Shaping a minibinder against an SH2 domain-containing protein

The starting design is a helical minibinder of 91 residues that rests its first and third helices against an SH2 domain-containing protein from Diploscapter pachys.

Target: MDNYHTYVNMEESVEWGYIVRSTTENSDGTSNYPYSEENLFNLAEELAPKPKAVRCLNDNFKLPRYGDVYHGLIEGEEILRLLTEAGEGGYLIQKLRKSQQAYMLCFMFNGKAHYYKLNYDSGEHFISNKRFKTVEELVADVLKTMHLELHREDYIRRLKTND

Starting design: NEIEDDMVINQLRYEYHNEYKEVVKKMKKANKKETKKILKEAKKKAKELAEKALEEVKDSSKEVKEEVKESQKWFLEFVQLVFERKMRRSQ

Co-folded model of the target and the binder:
Amino acid sequence: MDNYHTYVNMEESVEWGYIVRSTTENSDGTSNYPYSEENLFNLAEELAPKPKAVRCLNDNFKLPRYGDVYHGLIEGEEILRLLTEAGEGGYLIQKLRKSQQAYMLCFMFNGKAHYYKLNYDSGEHFISNKRFKTVEELVADVLKTMHLELHREDYIRRLKTND
Amino acid sequence: NEIEDDMVINQLRYEYHNEYKEVVKKMKKANKKETKKILKEAKKKAKELAEKALEEVKDSSKEVKEEVKESQKWFLEFVQLVFERKMRRSQ
């Protein structure tokens, strides 16, 4: 709990301008500054919670595609307990009862459990058009997206000032 | 139910985020005429995505439906800002 608050306070104490300057200096001299839209996406990746796999202790639920982050079919109260214990960025996968091929990504963000319908095809995991070779990479992208949504007013302000 | 509504809203926000990144990428390389076309296409896509989400939550509360509309509104604001920045740089 204290680490969660420290994490948020550290994010707020780090000037967005400082981070943006650092990322804009990695150009080999051909960049057109101050273009910052892509740099703000990179900042979200640095500041968003990192994925934390919540592993199932029951070896009977391991699946080749999801490994030990698959928990089978569990109750909503148990999902929340596991995610709360793991903290921000904690994630697990469960099966959707209504469909044989449907799985749900469950994760902790901003003190709440969130859910995505998780798809798999040809060795790749996806929620939309973008595909990932690992679930951890997919979860990292999801957490970045949710971080941007949470801080969208700050994001807009920085785009206006970096014009 | 709440979980299903959360999944619809999260899916919509994820798709808007991906569309925003595509708009930024396309406008970076576009001329003035192409930039206006990209904006128009982005607005059309935003409407399509919102309509799909609203259909999926048609039996849900007004609050869930407002979350769909708010997500569309924020996406359009982001895209409009990128468009305006691009157009200023093209002058």

The binder's first helix runs from the target's strand residues Tyr115 and Tyr116, past Asp141 and Thr145, to Phe41 and Glu38. Its third helix lies along the target's Arg152, Ile156 and Leu159, reaching Asp163. All structures here are modelled, and every verdict on binding is a prediction drawn from them, not a measurement. Each candidate is built from and compared with the working design, the best so far.

Problem: The binder's Lys28 forms a salt bridge with the target's Glu38, while its Arg89 grazes the target's Glu37 and Asn162. What happens with isoleucine in place of Lys28 and threonine in place of Arg89?

Solution: The modelled interaction gets weaker. Ile28 touches Glu38 without pairing with its charge, and Thr89 finds no lasting partner. Removing positive charge beside an acidic patch probably hurts, though either substitution could be responsible.

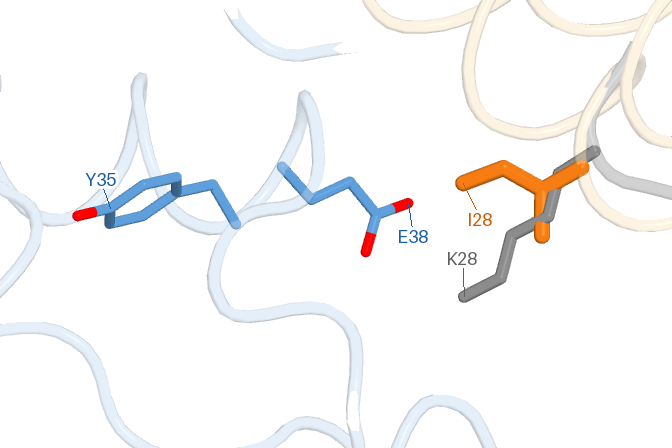
Isoleucine in place of Lys28 near the target's Tyr35 and Glu38, with the old side chain gray, the new one orange and target residues blue. Each close-up shows one of several predicted models, with close polar atoms joined by dashes; a bond that most other predictions lack is treated as absent in the text.

Problem: The binder's Glu15 only brushes the target's Ser128. How does aspartate in place of Glu15 fare?

Solution: Predicted binding is about the same. The shorter acid hydrogen-bonds to Ser128, but the binder's Tyr20 loses the target's Tyr155. The substitution is not kept.

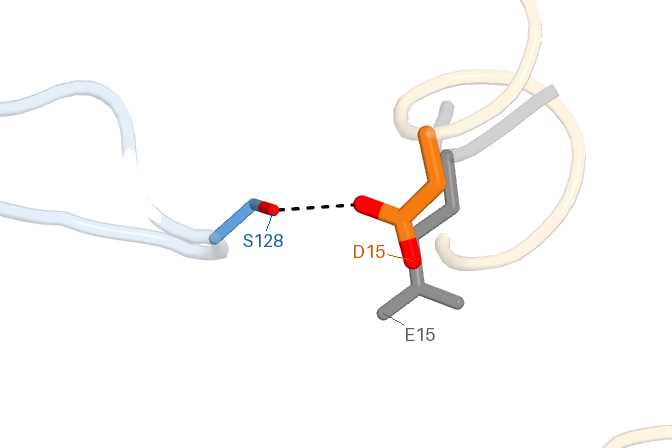
Aspartate in place of Glu15, beside the target's Ser128.

Problem: The binder's Arg89 sits at the fringe of the target's Glu37 and Asn162. What does leucine in place of Arg89 do?

Solution: This candidate is expected to be a weaker binder. Leu89 makes no consistent contact. Even a loosely held arginine may help by offering positive charge near the target's acids, which neither leucine nor threonine can.

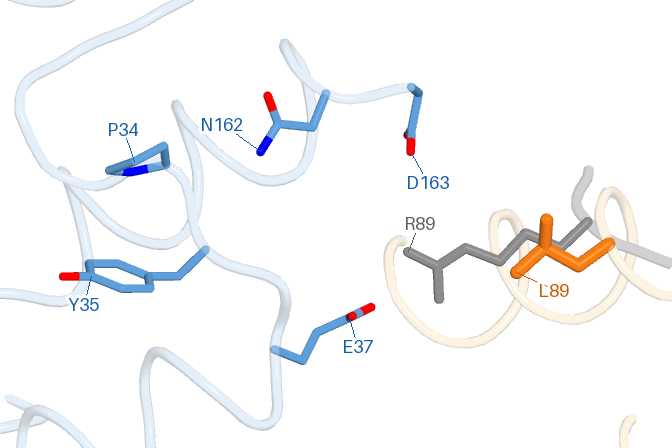
Leucine in place of Arg89, near the target's Glu37, Asn162 and Asp163.

Problem: The binder's Glu15 lies just within reach of the target's Ser128. What about leucine in place of Glu15?

Solution: The substitution is computed to be unfavorable. Leucine also only skims Ser128, and the binder's Tyr20 and Phe78 lose the target's Tyr155. A greasy side chain probably gains little beside this polar loop.

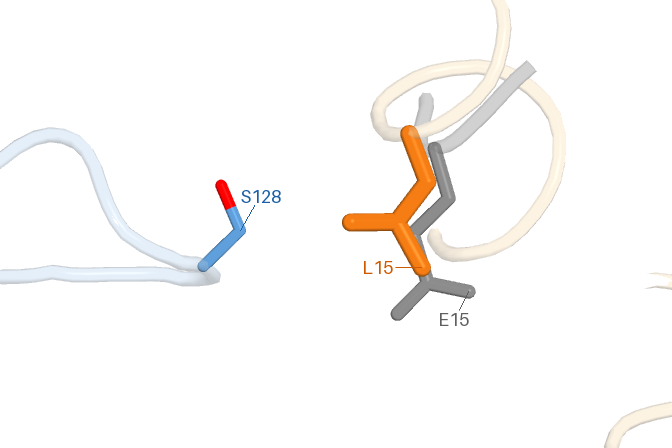
Leucine in place of Glu15, beside the target's Ser128.

Problem: The binder's Tyr20 leans on the target's Phe41 and Tyr155, hydrogen-bonding to the latter. What follows from phenylalanine in place of Tyr20?

Solution: The modelled interaction is essentially unchanged, and the tyrosine stays. Phe20 keeps Phe41 and lets go of Tyr155, suggesting that the hydroxyl contributes little.

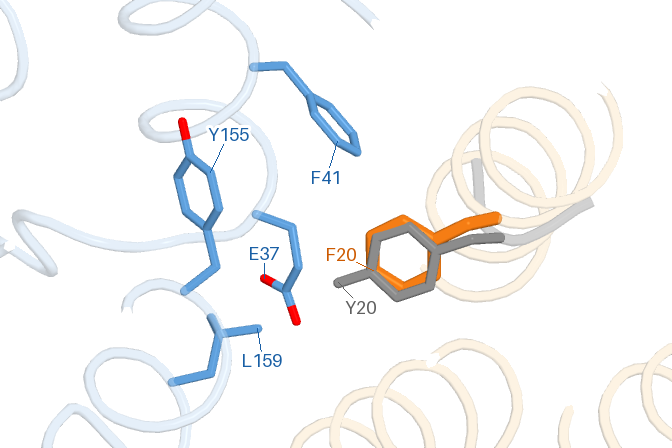
Phenylalanine in place of Tyr20, with the target's Phe41 and Tyr155.

Problem: The binder's Tyr14 nestles among the target's Tyr116, Ile127, Ser128, Val142 and Thr145 and hydrogen-bonds to Asp141, while the binder's Glu15 grazes Ser128. What happens with arginine in place of both Tyr14 and Glu15?

Solution: The candidate is expected to be a much weaker binder, and it cannot be placed reliably on the target. Losing a well-enclosed aromatic ring is a plausible cause, but the substitutions are not tested separately.

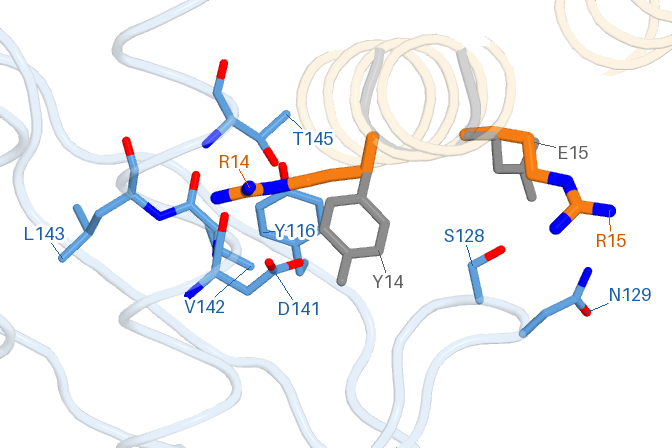
Arginine in place of Tyr14 and Glu15, overlaid on the earlier design's pose near the target's Tyr116, Ser128, Asp141 and Thr145.

Problem: The binder's Lys21 rests against the target's Phe41, close to the like charge of the target's Lys130. How does glutamate in place of Lys21 fare?

Solution: The modelled interaction gets stronger, and this becomes the working design. Glu21 keeps Phe41 and forms salt bridges with the target's Lys130 and Lys144, while the binder's Asn18 also meets Lys130. Turning repulsion into attraction apparently outweighs having the target's acidic Asp141 nearby.

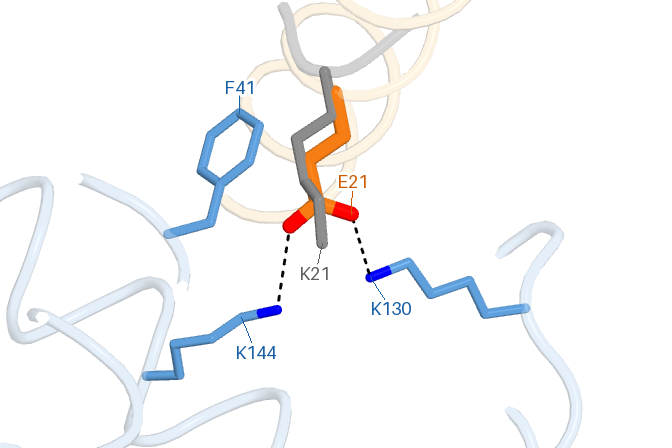
Glutamate in place of Lys21, with the target's Phe41, Lys130 and Lys144.

Problem: The binder's Glu15 brushes the target's Ser128, and its Val24 sits against the target's Glu37 and Phe41. What comes of asparagine in place of Glu15 and phenylalanine in place of Val24?

Solution: Together they are computed to be unfavorable. Asn15 hydrogen-bonds to Ser128, while Phe24 trades Phe41 for the target's Glu38. A bulky ring may suit these acids poorly, although its effect is not isolated.

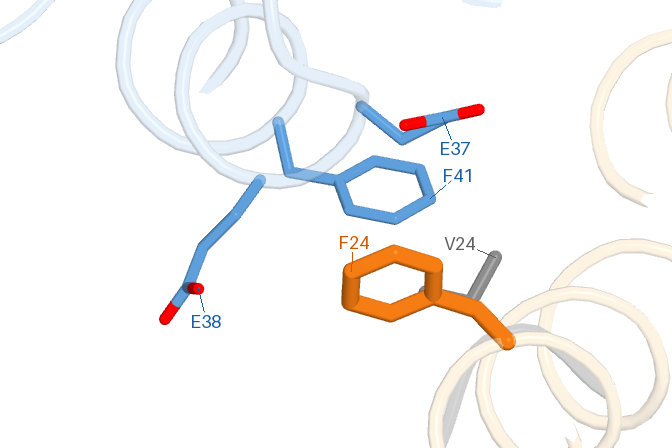
Phenylalanine in place of Val24, near the target's Glu37, Glu38 and Phe41.

Problem: The binder's Asp6 lies against the target's Tyr115 and hydrogen-bonds to its backbone, while the binder's Glu15 hardly reaches the target's Ser128. What about asparagine in place of Asp6 with aspartate in place of Glu15?

Solution: This candidate is expected to be a stronger binder, so both substitutions join Glu21 in the working design. Asn6 holds the same contacts without a charge, and Asp15 hydrogen-bonds to Ser128. Asp15 alone changed little in the starting design, which hints at a role for Asn6, but the gain may need the combination.

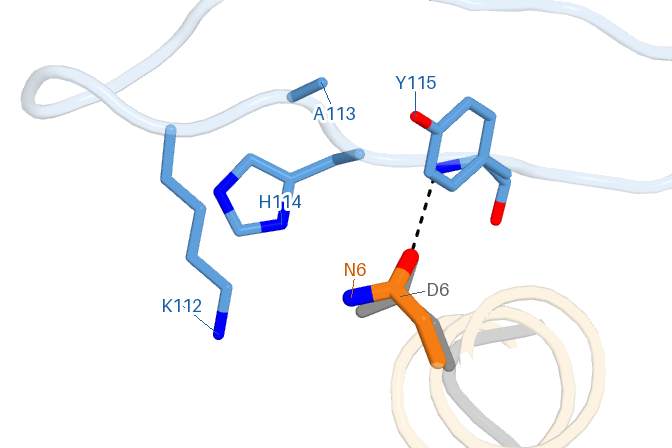
Asparagine in place of Asp6, beside the target's His114 and Tyr115.

Problem: The binder's Asn18 touches the target's Lys130. Its Arg85 forms salt bridges with the target's Glu37 and Asp163 and hydrogen-bonds to the backbone of Tyr35 and Leu159. What happens with phenylalanine in place of Asn18 and lysine in place of Arg85?

Solution: The modelled interaction gets weaker. Phe18 lies against the target's Asn129 and Lys130, while Lys85 merely touches Asp163. Lysine probably cannot reproduce the reach of arginine's branched tip, though Phe18 may share the blame.

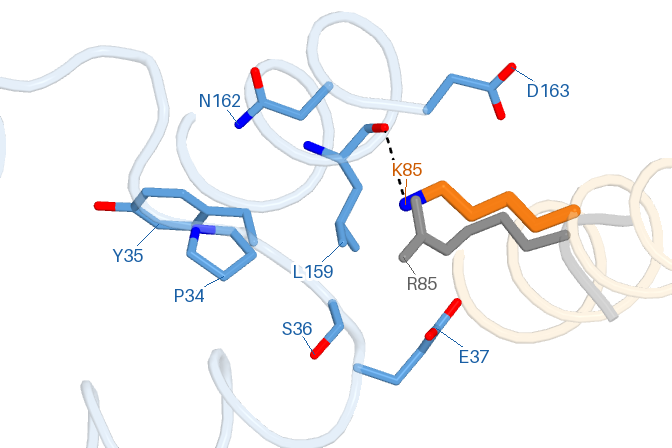
Lysine in place of Arg85, among the target's Tyr35, Glu37, Leu159 and Asp163.

Problem: The binder's Asn6 hydrogen-bonds to the backbone of the target's Tyr115, and its Glu21 touches the target's Phe41 and pairs with Lys130 and Lys144. How does leucine in place of both Asn6 and Glu21 fare?

Solution: The pair is computed to be strongly unfavorable. Leu6 touches Tyr115 without the hydrogen bond, and Leu21 only grazes the target's Arg152. Lost polar partnerships at either site could explain the drop.

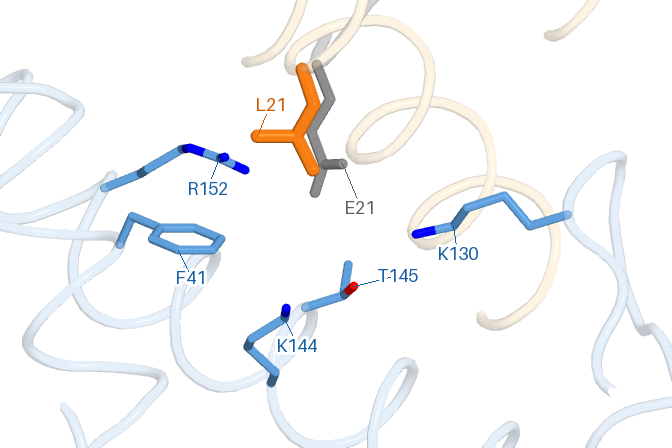
Leucine in place of Glu21, with the target's Phe41, Lys130, Lys144 and Arg152.

Problem: The binder's Asn10 hydrogen-bonds to the backbone of the target's Tyr115 and rests against Tyr116. What does isoleucine in place of Asn10 do?

Solution: The modelled interaction gets much weaker, even though Ile10 meets the target's His114, Tyr116 and Met146. The backbone bond disappears, as does the salt bridge from the binder's Arg13 to the target's Glu149. Nonpolar contact seems a poor substitute for satisfying the edge of this strand.

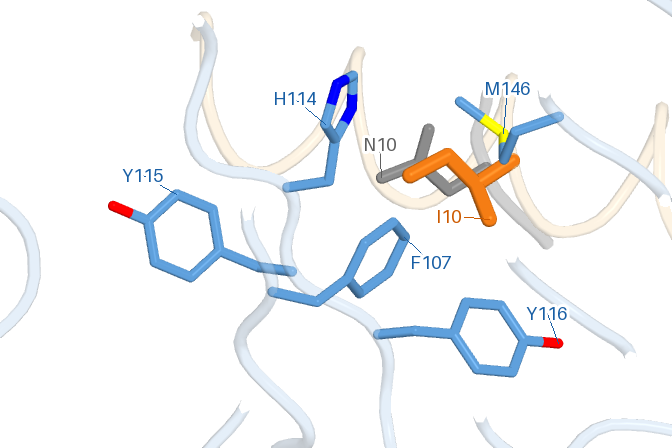
Isoleucine in place of Asn10, near the target's His114, Tyr115, Tyr116 and Met146.

Problem: The binder's Arg85 links the target's Glu37 and Asp163 with the backbone of Tyr35 and Leu159. What about phenylalanine in place of Arg85?

Solution: The result is expected to be a weaker binder. Phe85 only leans on Asp163, and the binder's Arg88 loses its salt bridge there. As the lysine variant also suggested, this site appears to want arginine's charge and hydrogen bonding together.

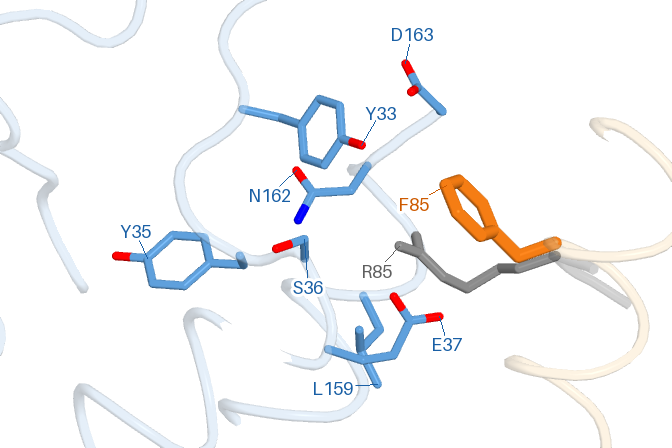
Phenylalanine in place of Arg85, among the target's Tyr35, Glu37, Leu159 and Asp163.

Problem: The binder's Trp74 lies across the target's Arg152 and Ile156. What follows from arginine in place of Trp74?

Solution: Predicted binding hardly moves, and the tryptophan stays. Arg74 gains a salt bridge with the target's Glu149 but loses Ile156 and sits against the positive Arg152. These effects may roughly cancel.

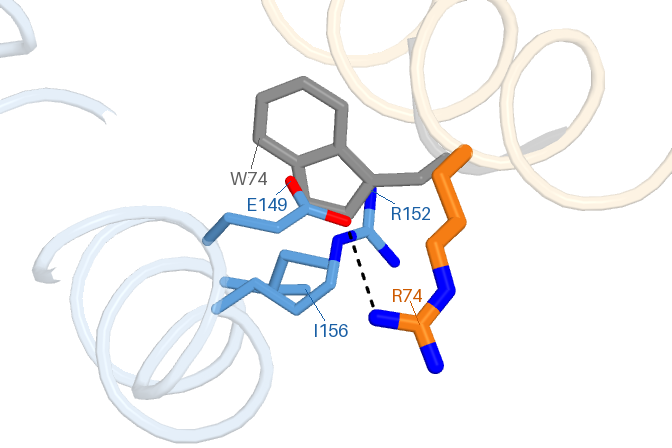
Arginine in place of Trp74, with the target's Glu149, Arg152 and Ile156.

Problem: The binder's Glu21 touches the target's Phe41 while pairing with Lys130 and Lys144. How does phenylalanine in place of Glu21 fare?

Solution: The substitution is computed to be unfavorable. Phe21 keeps Phe41, but the salt bridges vanish and the binder's Asn18 loses Lys130. This supports the idea that negative charge is what makes glutamate useful here.

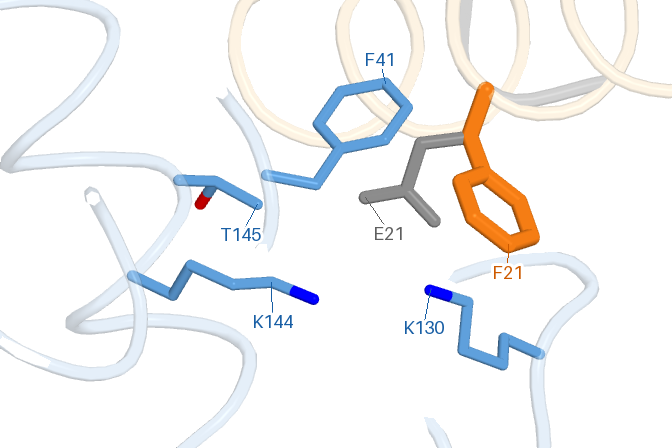
Phenylalanine in place of Glu21, with the target's Phe41, Lys130 and Lys144.

Problem: The binder's Glu21 engages the target's Phe41, Lys130 and Lys144, and its Glu77 touches the target's Ile156 and pairs with Lys160. What happens with threonine in place of Glu21 and aspartate in place of Glu77?

Solution: This candidate is expected to be a far weaker binder. Thr21 just skims Phe41, Asp77 just skims Ile156, and neither forms a salt bridge. The binder's His17 also loses the target's Leu148 and Glu149. Both side chains are probably too short, and threonine lacks the charge, but their shares cannot be separated.

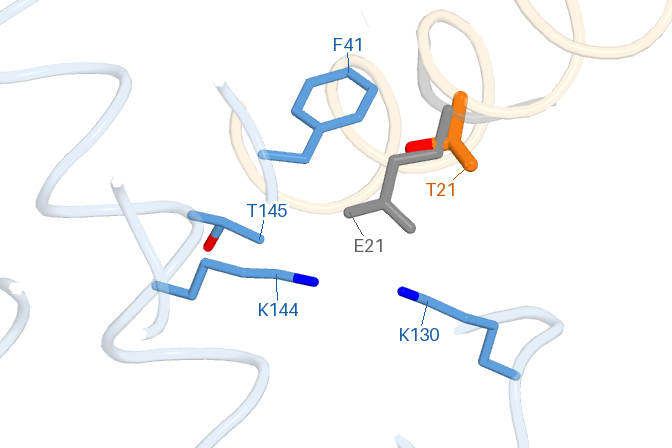
Threonine in place of Glu21, with the target's Phe41, Lys130 and Lys144.

Problem: The binder's Glu77 rests on the target's Ile156 and forms a salt bridge with Lys160. What does arginine in place of Glu77 do?

Solution: The modelled interaction stays about level, and the glutamate is retained. Arg77 loses both contacts and brings positive charge near Lys160. The contacts do not explain why this costs so little.

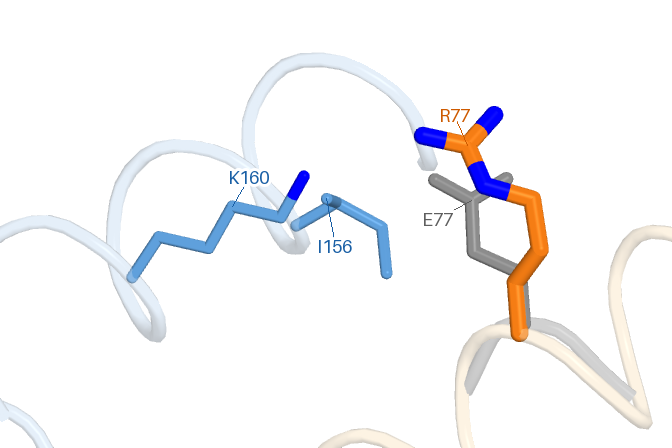
Arginine in place of Glu77, near the target's Ile156 and Lys160.

The best design overall carries asparagine in place of Asp6, aspartate in place of Glu15 and glutamate in place of Lys21. It is expected to be a much stronger binder than the starting design, and its interface is modelled with confidence.

Final design: NEIEDNMVINQLRYDYHNEYEEVVKKMKKANKKETKKILKEAKKKAKELAEKALEEVKDSSKEVKEEVKESQKWFLEFVQLVFERKMRRSQ

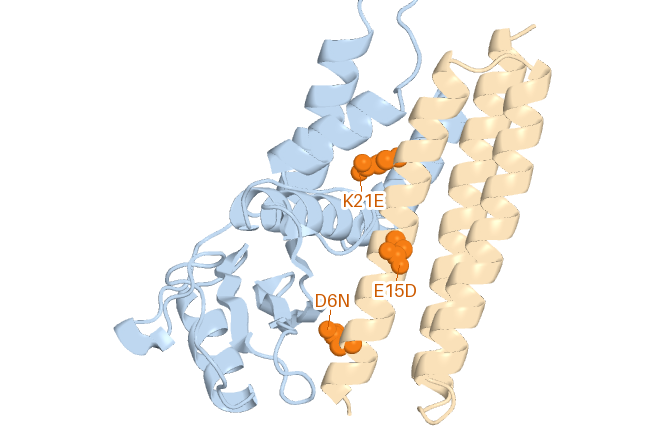
The final complex, with the target pale blue, the binder pale orange and the side chains that differ from the start as orange spheres.

The predictions favor a binder that matches this target's polar groups closely. On the first helix, they favor Asn10 bonding to the backbone of the target's Tyr115, and glutamate at position 21 facing the target's Lys130 and Lys144. The binder's Asn6 and Asp15 are favored as a pair. Its enclosed Tyr14, compact Val24 and positive Lys28 look worth keeping, though each was changed only alongside another residue.

On the third helix, the predictions favor arginine at positions 85 and 89, near the target's Glu37 and Asp163. The binder tolerates phenylalanine at position 20 and arginine at 74 or 77, with no computed gain. The main thing to avoid is trading a polar side chain for a hydrophobic one at binder positions 10, 15, 21, 85 or 89, where each such substitution weakens predicted binding.